# A nanobody against a helical patch of a GIY-YIG nuclease

The surface this nanobody covers is mostly helical, with a neighbouring strand and loop residues at its edges. It mixes aromatic and aliphatic side chains with a few charged ones, and belongs to a GIY-YIG nuclease family protein from Bacteroidales.

Target sequence: MKKNCWVYILRNESGEITIGFSVDMDEKFTEISMRKEKLYYLRPFEEPFDGLAHKHLLDSLSKDTINLLVRRNREQTEIYKEVFRKMQ

Starting nanobody: QVQLQESGGGLVQAGGSLRLSCAASGTIFPDSVFGWYRQAPGKEREFVAAISGDEETVYADSVKGRFTISRDNAKNTVYLQMNSLKPEDTAVYYCAVRKVDVGFLRQFKYWGQGTQVTVSS

Predicted starting complex, target first:
């Protein structure tokens, strides 16, 4: 299945969270690795419109709701992190 | 209820420019995400560009550098500036919006009726 874009959540060393959207996750994953940021959430979308809308939905959610969604998506996130690590 | 009306399509020679407009009615700004899609005859509808409420943008690779999406929240209107047009850009262009309902963690997708863009060689 072709993955055209991704929604992600990062946490830096200070514990600050960044929610983001990327159409080039290979490049983004390299960037994340170089900056020593932790990838907390990773979800693929076929349609960029759907991905961008999902990212902005996440922007509107409470931290408690974000934490719940991160936990529910954890297995998928770890699978995709390993895929991108192997491509490095 | 959301209604979308596209305008600004037409016939233009290759290398030319057009600006599409999408007027939205209903309660959709400023937290909505807008997009443009297009459909050529015999092809599936394809993504062109999207813009969020805080003006983050994304473009299909085929239009990057040539098309610019923008929004005017005061007029409830989204625009697509199309420069350096090619015959391959010929299609019906559709405006779309995703209205977010945060209370129920769901989104609604609405489509306009389309505007024809024809690029002659």
């Amino acid at each position: 299945m072709k993955k055209n874009c991704w929604v992600y959540i990062l946490r830096n060393e200070s514990g600050e969270i960044t929610i983001g959207f990327s159409v080039d996750m290979d490049e983004k994953f390299t960037e994340i690795s170089m900056r020593k940021e932790k990838l907390y959430y990773l979800r693929p979308f076929e349609e960029p419109f759907d991905g961008l809308a999902h990212k902005h939905l996440l922007d509107s959610l409470s931290k408690d709701t974000i934490n719940l969604l991160v936990r529910r998506n954890r297995e998928q996130t770890e699978i995709y992190k390993e895929v991108f690590r192997k491509m490095q | 209820q959301v209604q979308l009306q596209e305008s600004g399509g037409g016939l233009v020679q290759a290398g030319g420019s057009l600006r599409l407009s999408c007027a939205a009615s209903g309660t959709i700004f400023p937290d909505s995400v807008f997009g443009w899609y297009r459909q050529a005859p015999g092809k599936e509808r394809e993504f062109v560009a999207a813009i969020s409420g805080d003006e983050e943008t994304v473009y299909a690779d085929s239009v990057k550098g040539r098309f610019t999406i923008s929004r005017d929240n005061a007029k409830n209107t989204v625009y697509l500036q199309m420069n350096s047009l090619k015959p391959e850009d010929t299609a019906v262009y559709y405006c779309a919006v995703r209205k977010v309902d945060v209370g129920f963690l769901r989104q609604f997708k609405y489509w306009g009726q389309g505007t024809q863009v024809t690029v002659s060689s």

All structures here are predicted, and each outcome comes from a computed assessment of the interface, with nothing measured. Numbering runs sequentially along each chain and follows no antibody scheme. Each round mutates the nanobody's current lead, initially the starting design, and is compared with that lead.

## The seat of the target's Phe49 and its surroundings

Round 1 combines S52Y and K109R. In CDR2, Ser52 lies against the target's Leu52 and His56, while Lys109 in CDR3 meets the target's Phe49. The pair comes out behind in the prediction. No reliable binding arrangement emerges, so the new contacts are unknown, and either mutation could be responsible.

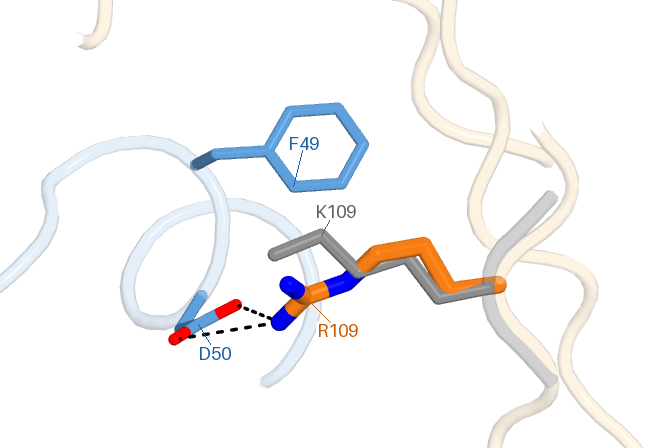
K109R beside the target's Phe49 and Asp50, with the old side chain gray, the new one orange and target residues blue. Only one of the repeated predictions is pictured each time, with dashes for its possible hydrogen bonds; the description keeps to bonds found in a majority of the models.

Round 2 pairs G35M with L105V. Gly35 in CDR1 only grazes the target's Phe49, and Leu105 in CDR3 rests on the target's Leu61. Computed binding goes down sharply, and the complex is too uncertain to read. Methionine may crowd Phe49, while valine may fall short of Leu61.

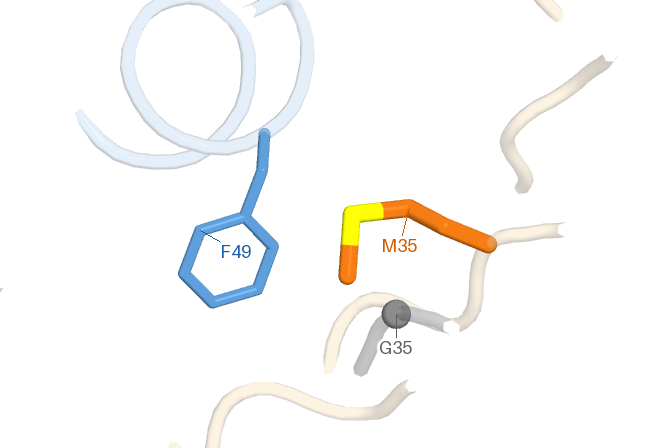
G35M near the target's Phe49.

Round 3 makes D54Q and V58F in CDR2. Asp54 sits near the like-charged Asp59 of the target, and Val58 contacts the target's Phe21 and Pro48. Predicted affinity decreases, with no dependable placement of the nanobody. Any relief of charge repulsion is perhaps outweighed by the bulk of phenylalanine.

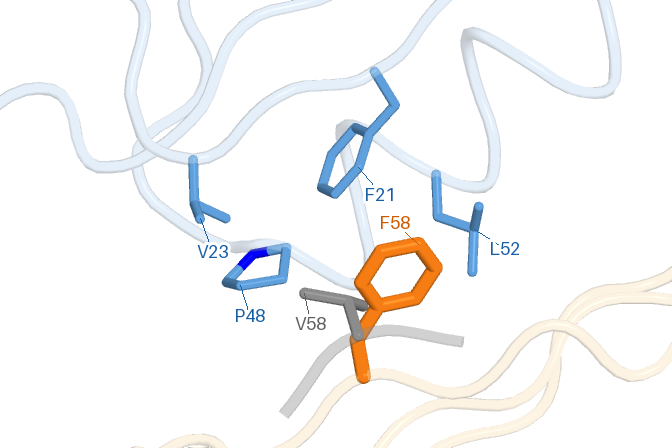
V58F among the target's Phe21, Val23, Pro48 and Leu52.

Round 4 introduces A50R and Q107E. Ala50 in CDR2 touches the target's Phe49, and Gln107 in CDR3 the target's Ala53. The variant is far inferior by the score, and its contacts cannot be trusted. Both mutations bring charge to nonpolar partners, a plausible cost that cannot be divided between them.

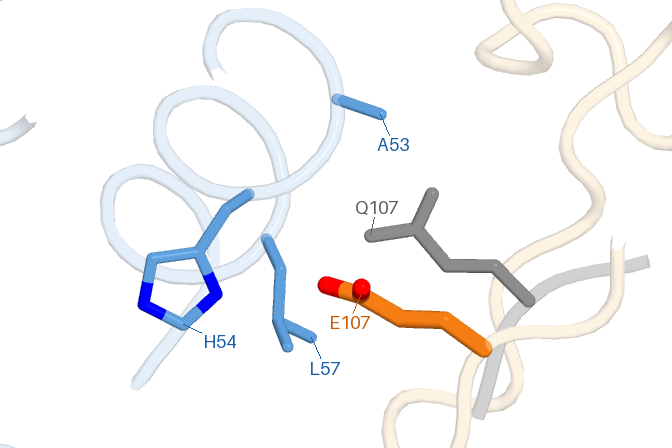
Q107E near the target's Ala53, His54 and Leu57.

## CDR2 along the helix and strand

Round 5 tests S52R alone, replacing the serine next to the target's Leu52 and His56. Predicted affinity decreases steeply. Although no convincing complex forms in the model, this result and the tyrosine variant both suggest little room for a large side chain.

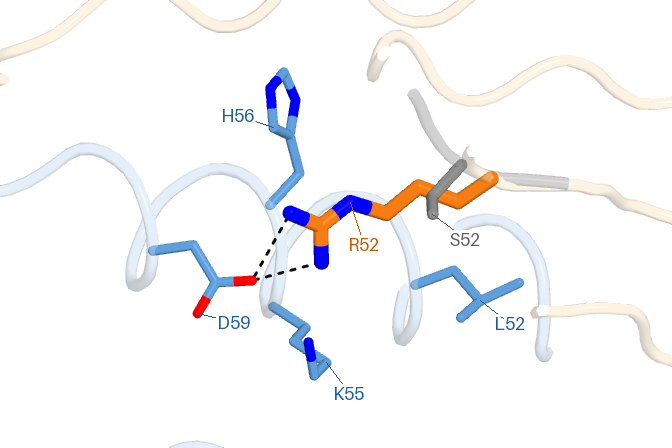
S52R with the target's Leu52, Lys55, His56 and Asp59.

In round 6, V58R changes the valine that meets the target's Phe21 and Pro48. This design falls behind in the prediction, and its docking is uncertain. A compact hydrophobic group probably suits those two rings better than a long, charged one.

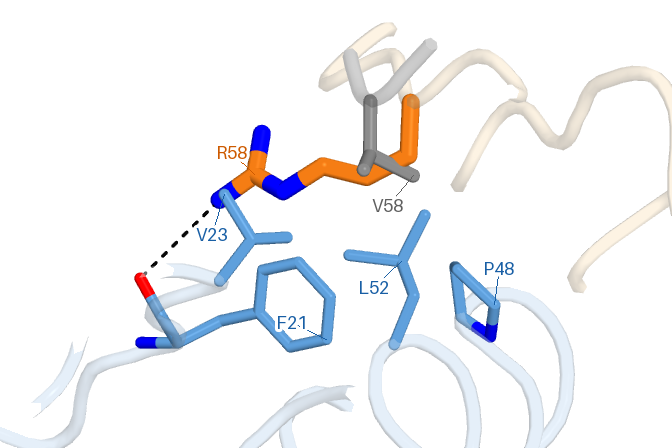
V58R facing the target's Phe21, Val23, Pro48 and Leu52.

Round 7 makes E56R. The nanobody's Glu56 leans on the target's Leu52 and forms a salt bridge with the target's Lys55. Computed binding goes down. The new geometry is unresolved, but reversing the charge would be expected to turn attraction to Lys55 into repulsion.

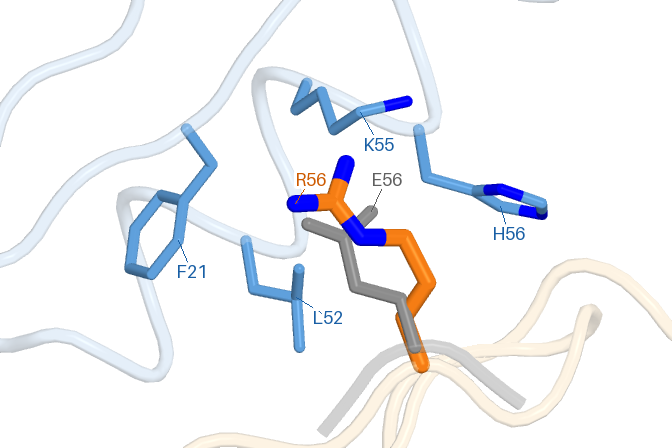
E56R beside the target's Phe21, Leu52, Lys55 and His56.

## CDR3 and the target's leucines

Round 8 brings together G35D and V102Q. Gly35 has only a glancing contact with the target's Phe49, as does Val102 in CDR3 with the target's Ser60 and Leu61. The pair finishes far behind in the prediction, without a credible bound structure. Burying aspartate near an aromatic ring could be costly, though the glutamine may contribute.

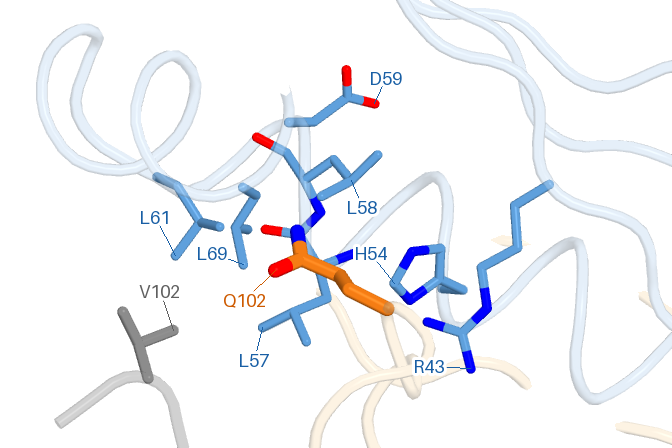
V102Q laid onto the earlier design's pose, with target residues including Leu57, Asp59 and Leu61.

Round 9 makes V100L in CDR3, where valine contacts the target's Leu57. Predicted affinity increases, and this variant becomes the current lead. Leu100 keeps that contact and also reaches the target's His56. One extra carbon apparently lets it cover more of the helix while staying hydrophobic.

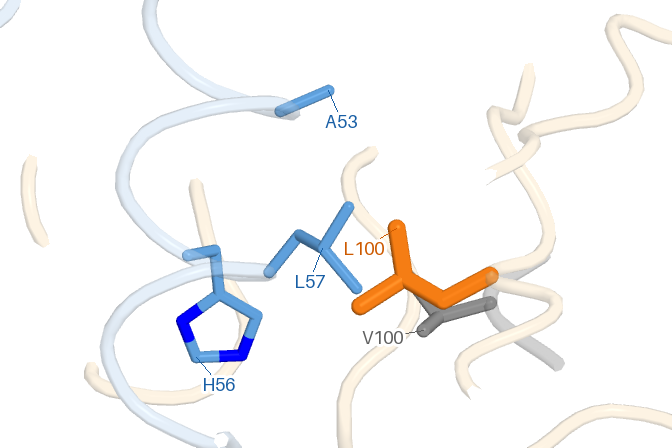
V100L against the target's Ala53, His56 and Leu57.

Round 10 tries L105V by itself, shortening the side chain that rests on the target's Leu61. The result is inferior by the score. Val105 holds no consistent contact with the target, so leucine's reach seems to matter. This may also explain part of round 2.

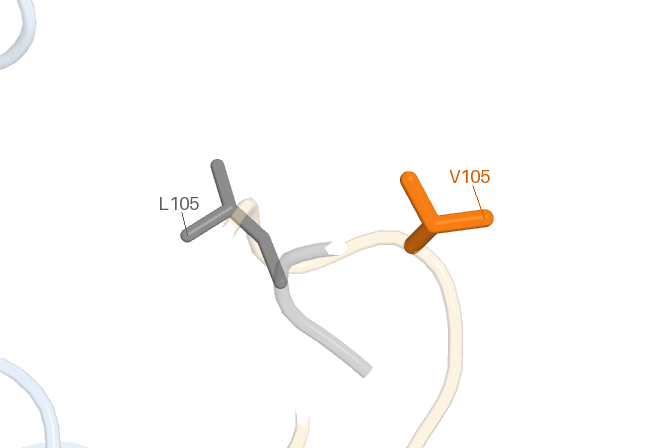
L105V with the old binder laid onto the new pose, and no target residue close enough to draw.

## Across the three loops, from the target's Phe49 to His56

Round 11 replaces two glycines through G35P and G53S. Gly35 skims the target's Phe49, and Gly53 in CDR2 skims the target's His56. Computed binding drops a long way, leaving no trustworthy arrangement. Every replacement of Gly35 has accompanied a large loss, which suggests a need for glycine's size or flexibility, although none was tested alone.

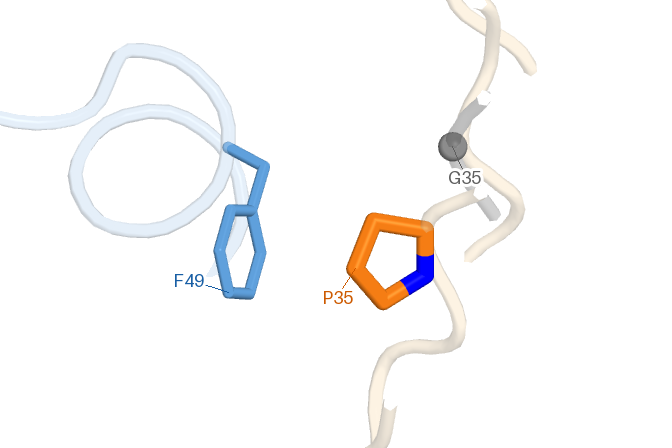
G35P close to the target's Phe49.

Round 12 makes Q107L. In the current lead, Gln107 touches the target's Ala53 and hydrogen-bonds to its backbone. Predicted affinity is essentially unchanged, and the lead stays. Leucine keeps the contact without the hydrogen bond, while the nanobody's Ser52 and Arg98 lose packing against the target's His56 and Asp50, respectively. The hydrogen bond appears dispensable, at least with leucine here.

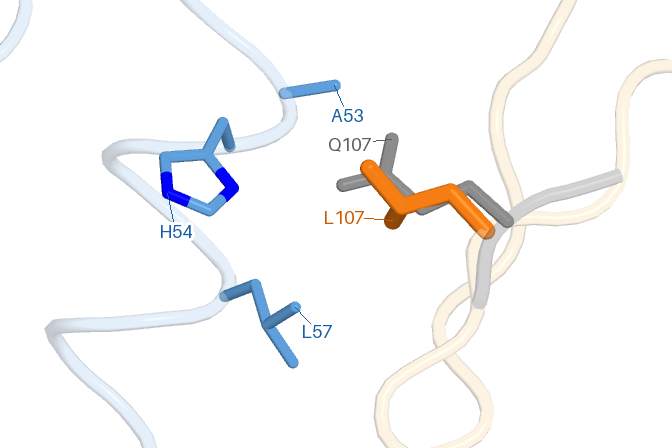
Q107L beside the target's Ala53, His54 and Leu57.

Round 13 combines V58A and L100R. Val58 contacts the target's Phe21 and Pro48, and Leu100 spans the target's His56 and Leu57. The design comes out behind in the prediction, with its placement in doubt. Both mutations plausibly weaken hydrophobic contacts, one by shrinking a side chain and the other by adding charge.

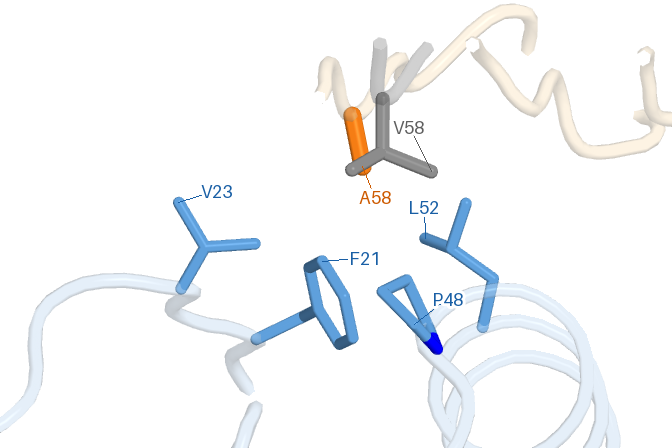
V58A near the target's Phe21, Val23, Pro48 and Leu52.

Round 14 pairs V33P with V102I. Val33 in CDR1 meets the target's Phe49, Leu52, Ala53 and His56, while Val102 brushes the target's Leu57, Ser60 and Leu61. Computed binding holds about level, so neither mutation is kept. Pro33 retains only Ala53 and His56, Ile102 just grazes Ser60, and the nanobody's Ser52 no longer rests against His56. These thinner contacts do not explain the tie.

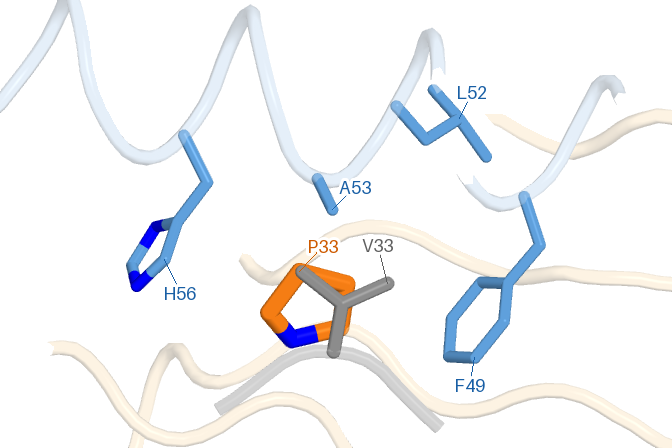
V33P with the target's Phe49, Leu52, Ala53 and His56.

Round 15 introduces S52W and G53F. Ser52 adjoins the target's Leu52 and His56, and Gly53 lies at the fringe of that histidine. Predicted affinity decreases greatly, and the model cannot settle on a complex. Crowding at position 52 would fit the earlier variants, but the two rings are not tested separately.

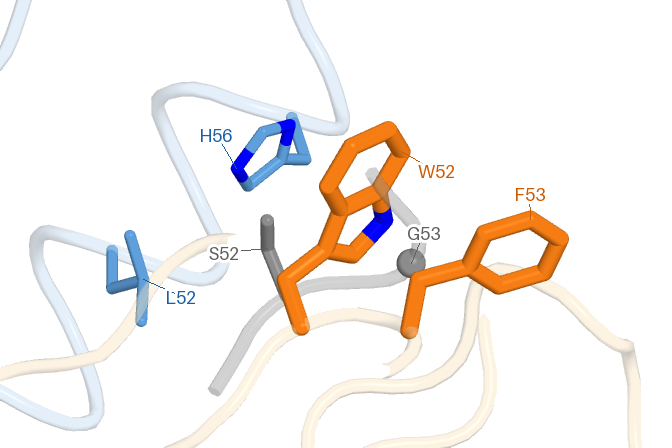
S52W and G53F next to the target's Leu52 and His56.

Round 16 makes the single mutation S52F, again at the serine facing the target's Leu52 and His56. By the score, it is inferior to the current lead, and its contacts are indeterminate. With aromatic and charged replacements both losing ground, size is the likeliest common cause.

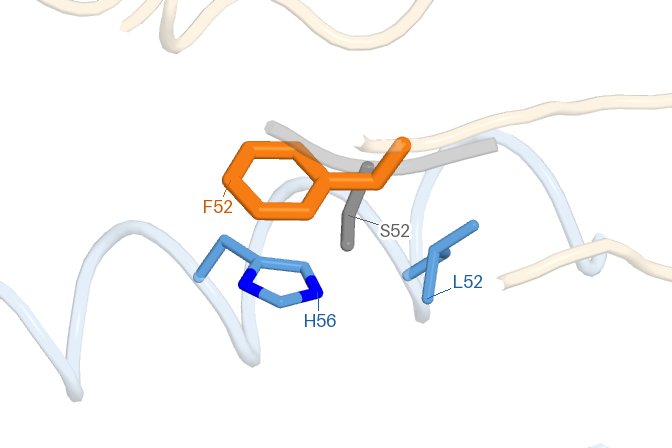
S52F facing the target's Leu52 and His56.

Round 17 combines G53W and R98I. Gly53 grazes the target's His56. Arg98 in CDR3 lies against the target's Phe49, Asp50 and Ala53, forming a salt bridge with Asp50. The pair comes out far ahead in the prediction and becomes the current lead.

Ile98 keeps Phe49 and Ala53 but gives up Asp50, and Trp53 still makes only light contact with His56. Elsewhere, the nanobody's Val102 settles against the target's Ser60, its Ser52 leaves the target's Leu52, and its Asp54 is no longer close to the target's Asp59. Isoleucine may suit the nonpolar patch better, and tryptophan may shift CDR2 and ease repulsion, but neither can be credited alone.

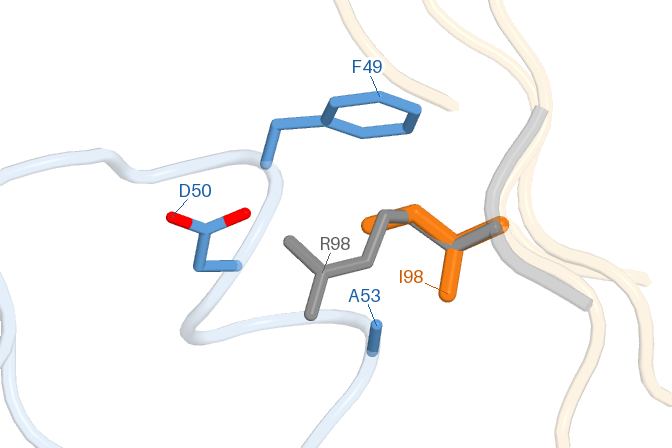
R98I beside the target's Phe49, Asp50 and Ala53.

Round 18 makes D54T, at an aspartate that now only brushes the target's His56. Computed binding hardly moves, and the lead is retained. Threonine makes the same faint contact. With the target's Asp59 already out of range, there is probably little repulsion left to remove.

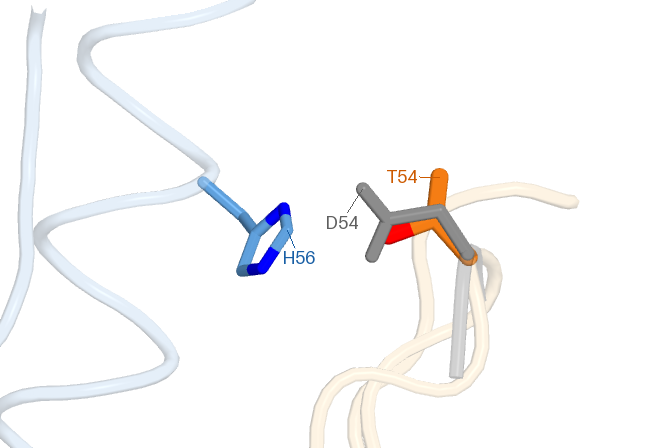
D54T near the target's His56.

## What this surface asks of a binder

The best design overall is the round 17 lead, carrying G53W, R98I and V100L. It stands far ahead of the start in the prediction, though confidence in its interface is moderate.

Final nanobody: QVQLQESGGGLVQAGGSLRLSCAASGTIFPDSVFGWYRQAPGKEREFVAAISWDEETVYADSVKGRFTISRDNAKNTVYLQMNSLKPEDTAVYYCAVIKLDVGFLRQFKYWGQGTQVTVSS

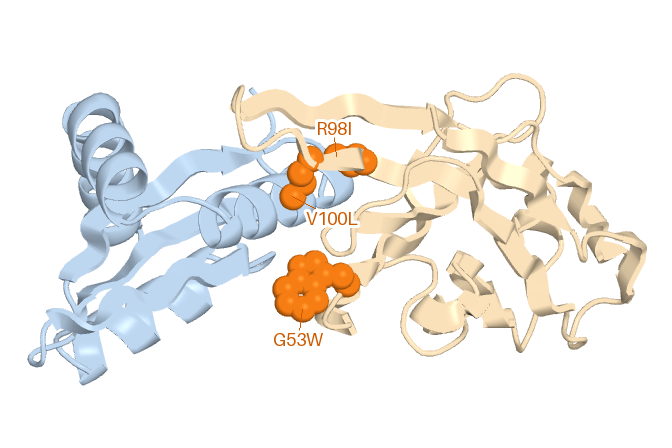
The final complex, with the target pale blue, the binder pale orange and side chains that differ from the start as orange spheres.

The predictions favor a largely nonpolar seat for the target's Phe49, formed by the nanobody's Val33, Tyr37, Phe47, Ala50, Ala96, Ile98 and Lys109. They also favor hydrophobic side chains of matching length around it: Val58 for the target's Phe21 and Pro48, Leu100 for its His56 and Leu57, and Leu105 for its Leu61. Ile98 and Trp53 are supported only as a pair.

Polar contacts complete the modelled interface. The nanobody's Glu56 pairs with the target's Lys55, Lys109 with the target's Asp50, and Tyr37 hydrogen-bonds to the target's Glu47. Both Ser52 and Glu56 of the nanobody hydrogen-bond to the target's His56.

On the nanobody, the predictions argue against bulk at 52, positive charge at 56 or 58, and a shorter side chain at 105. Less certainly, since those mutations came in pairs, they favor keeping Gly35 and avoiding arginine at 50 and 100.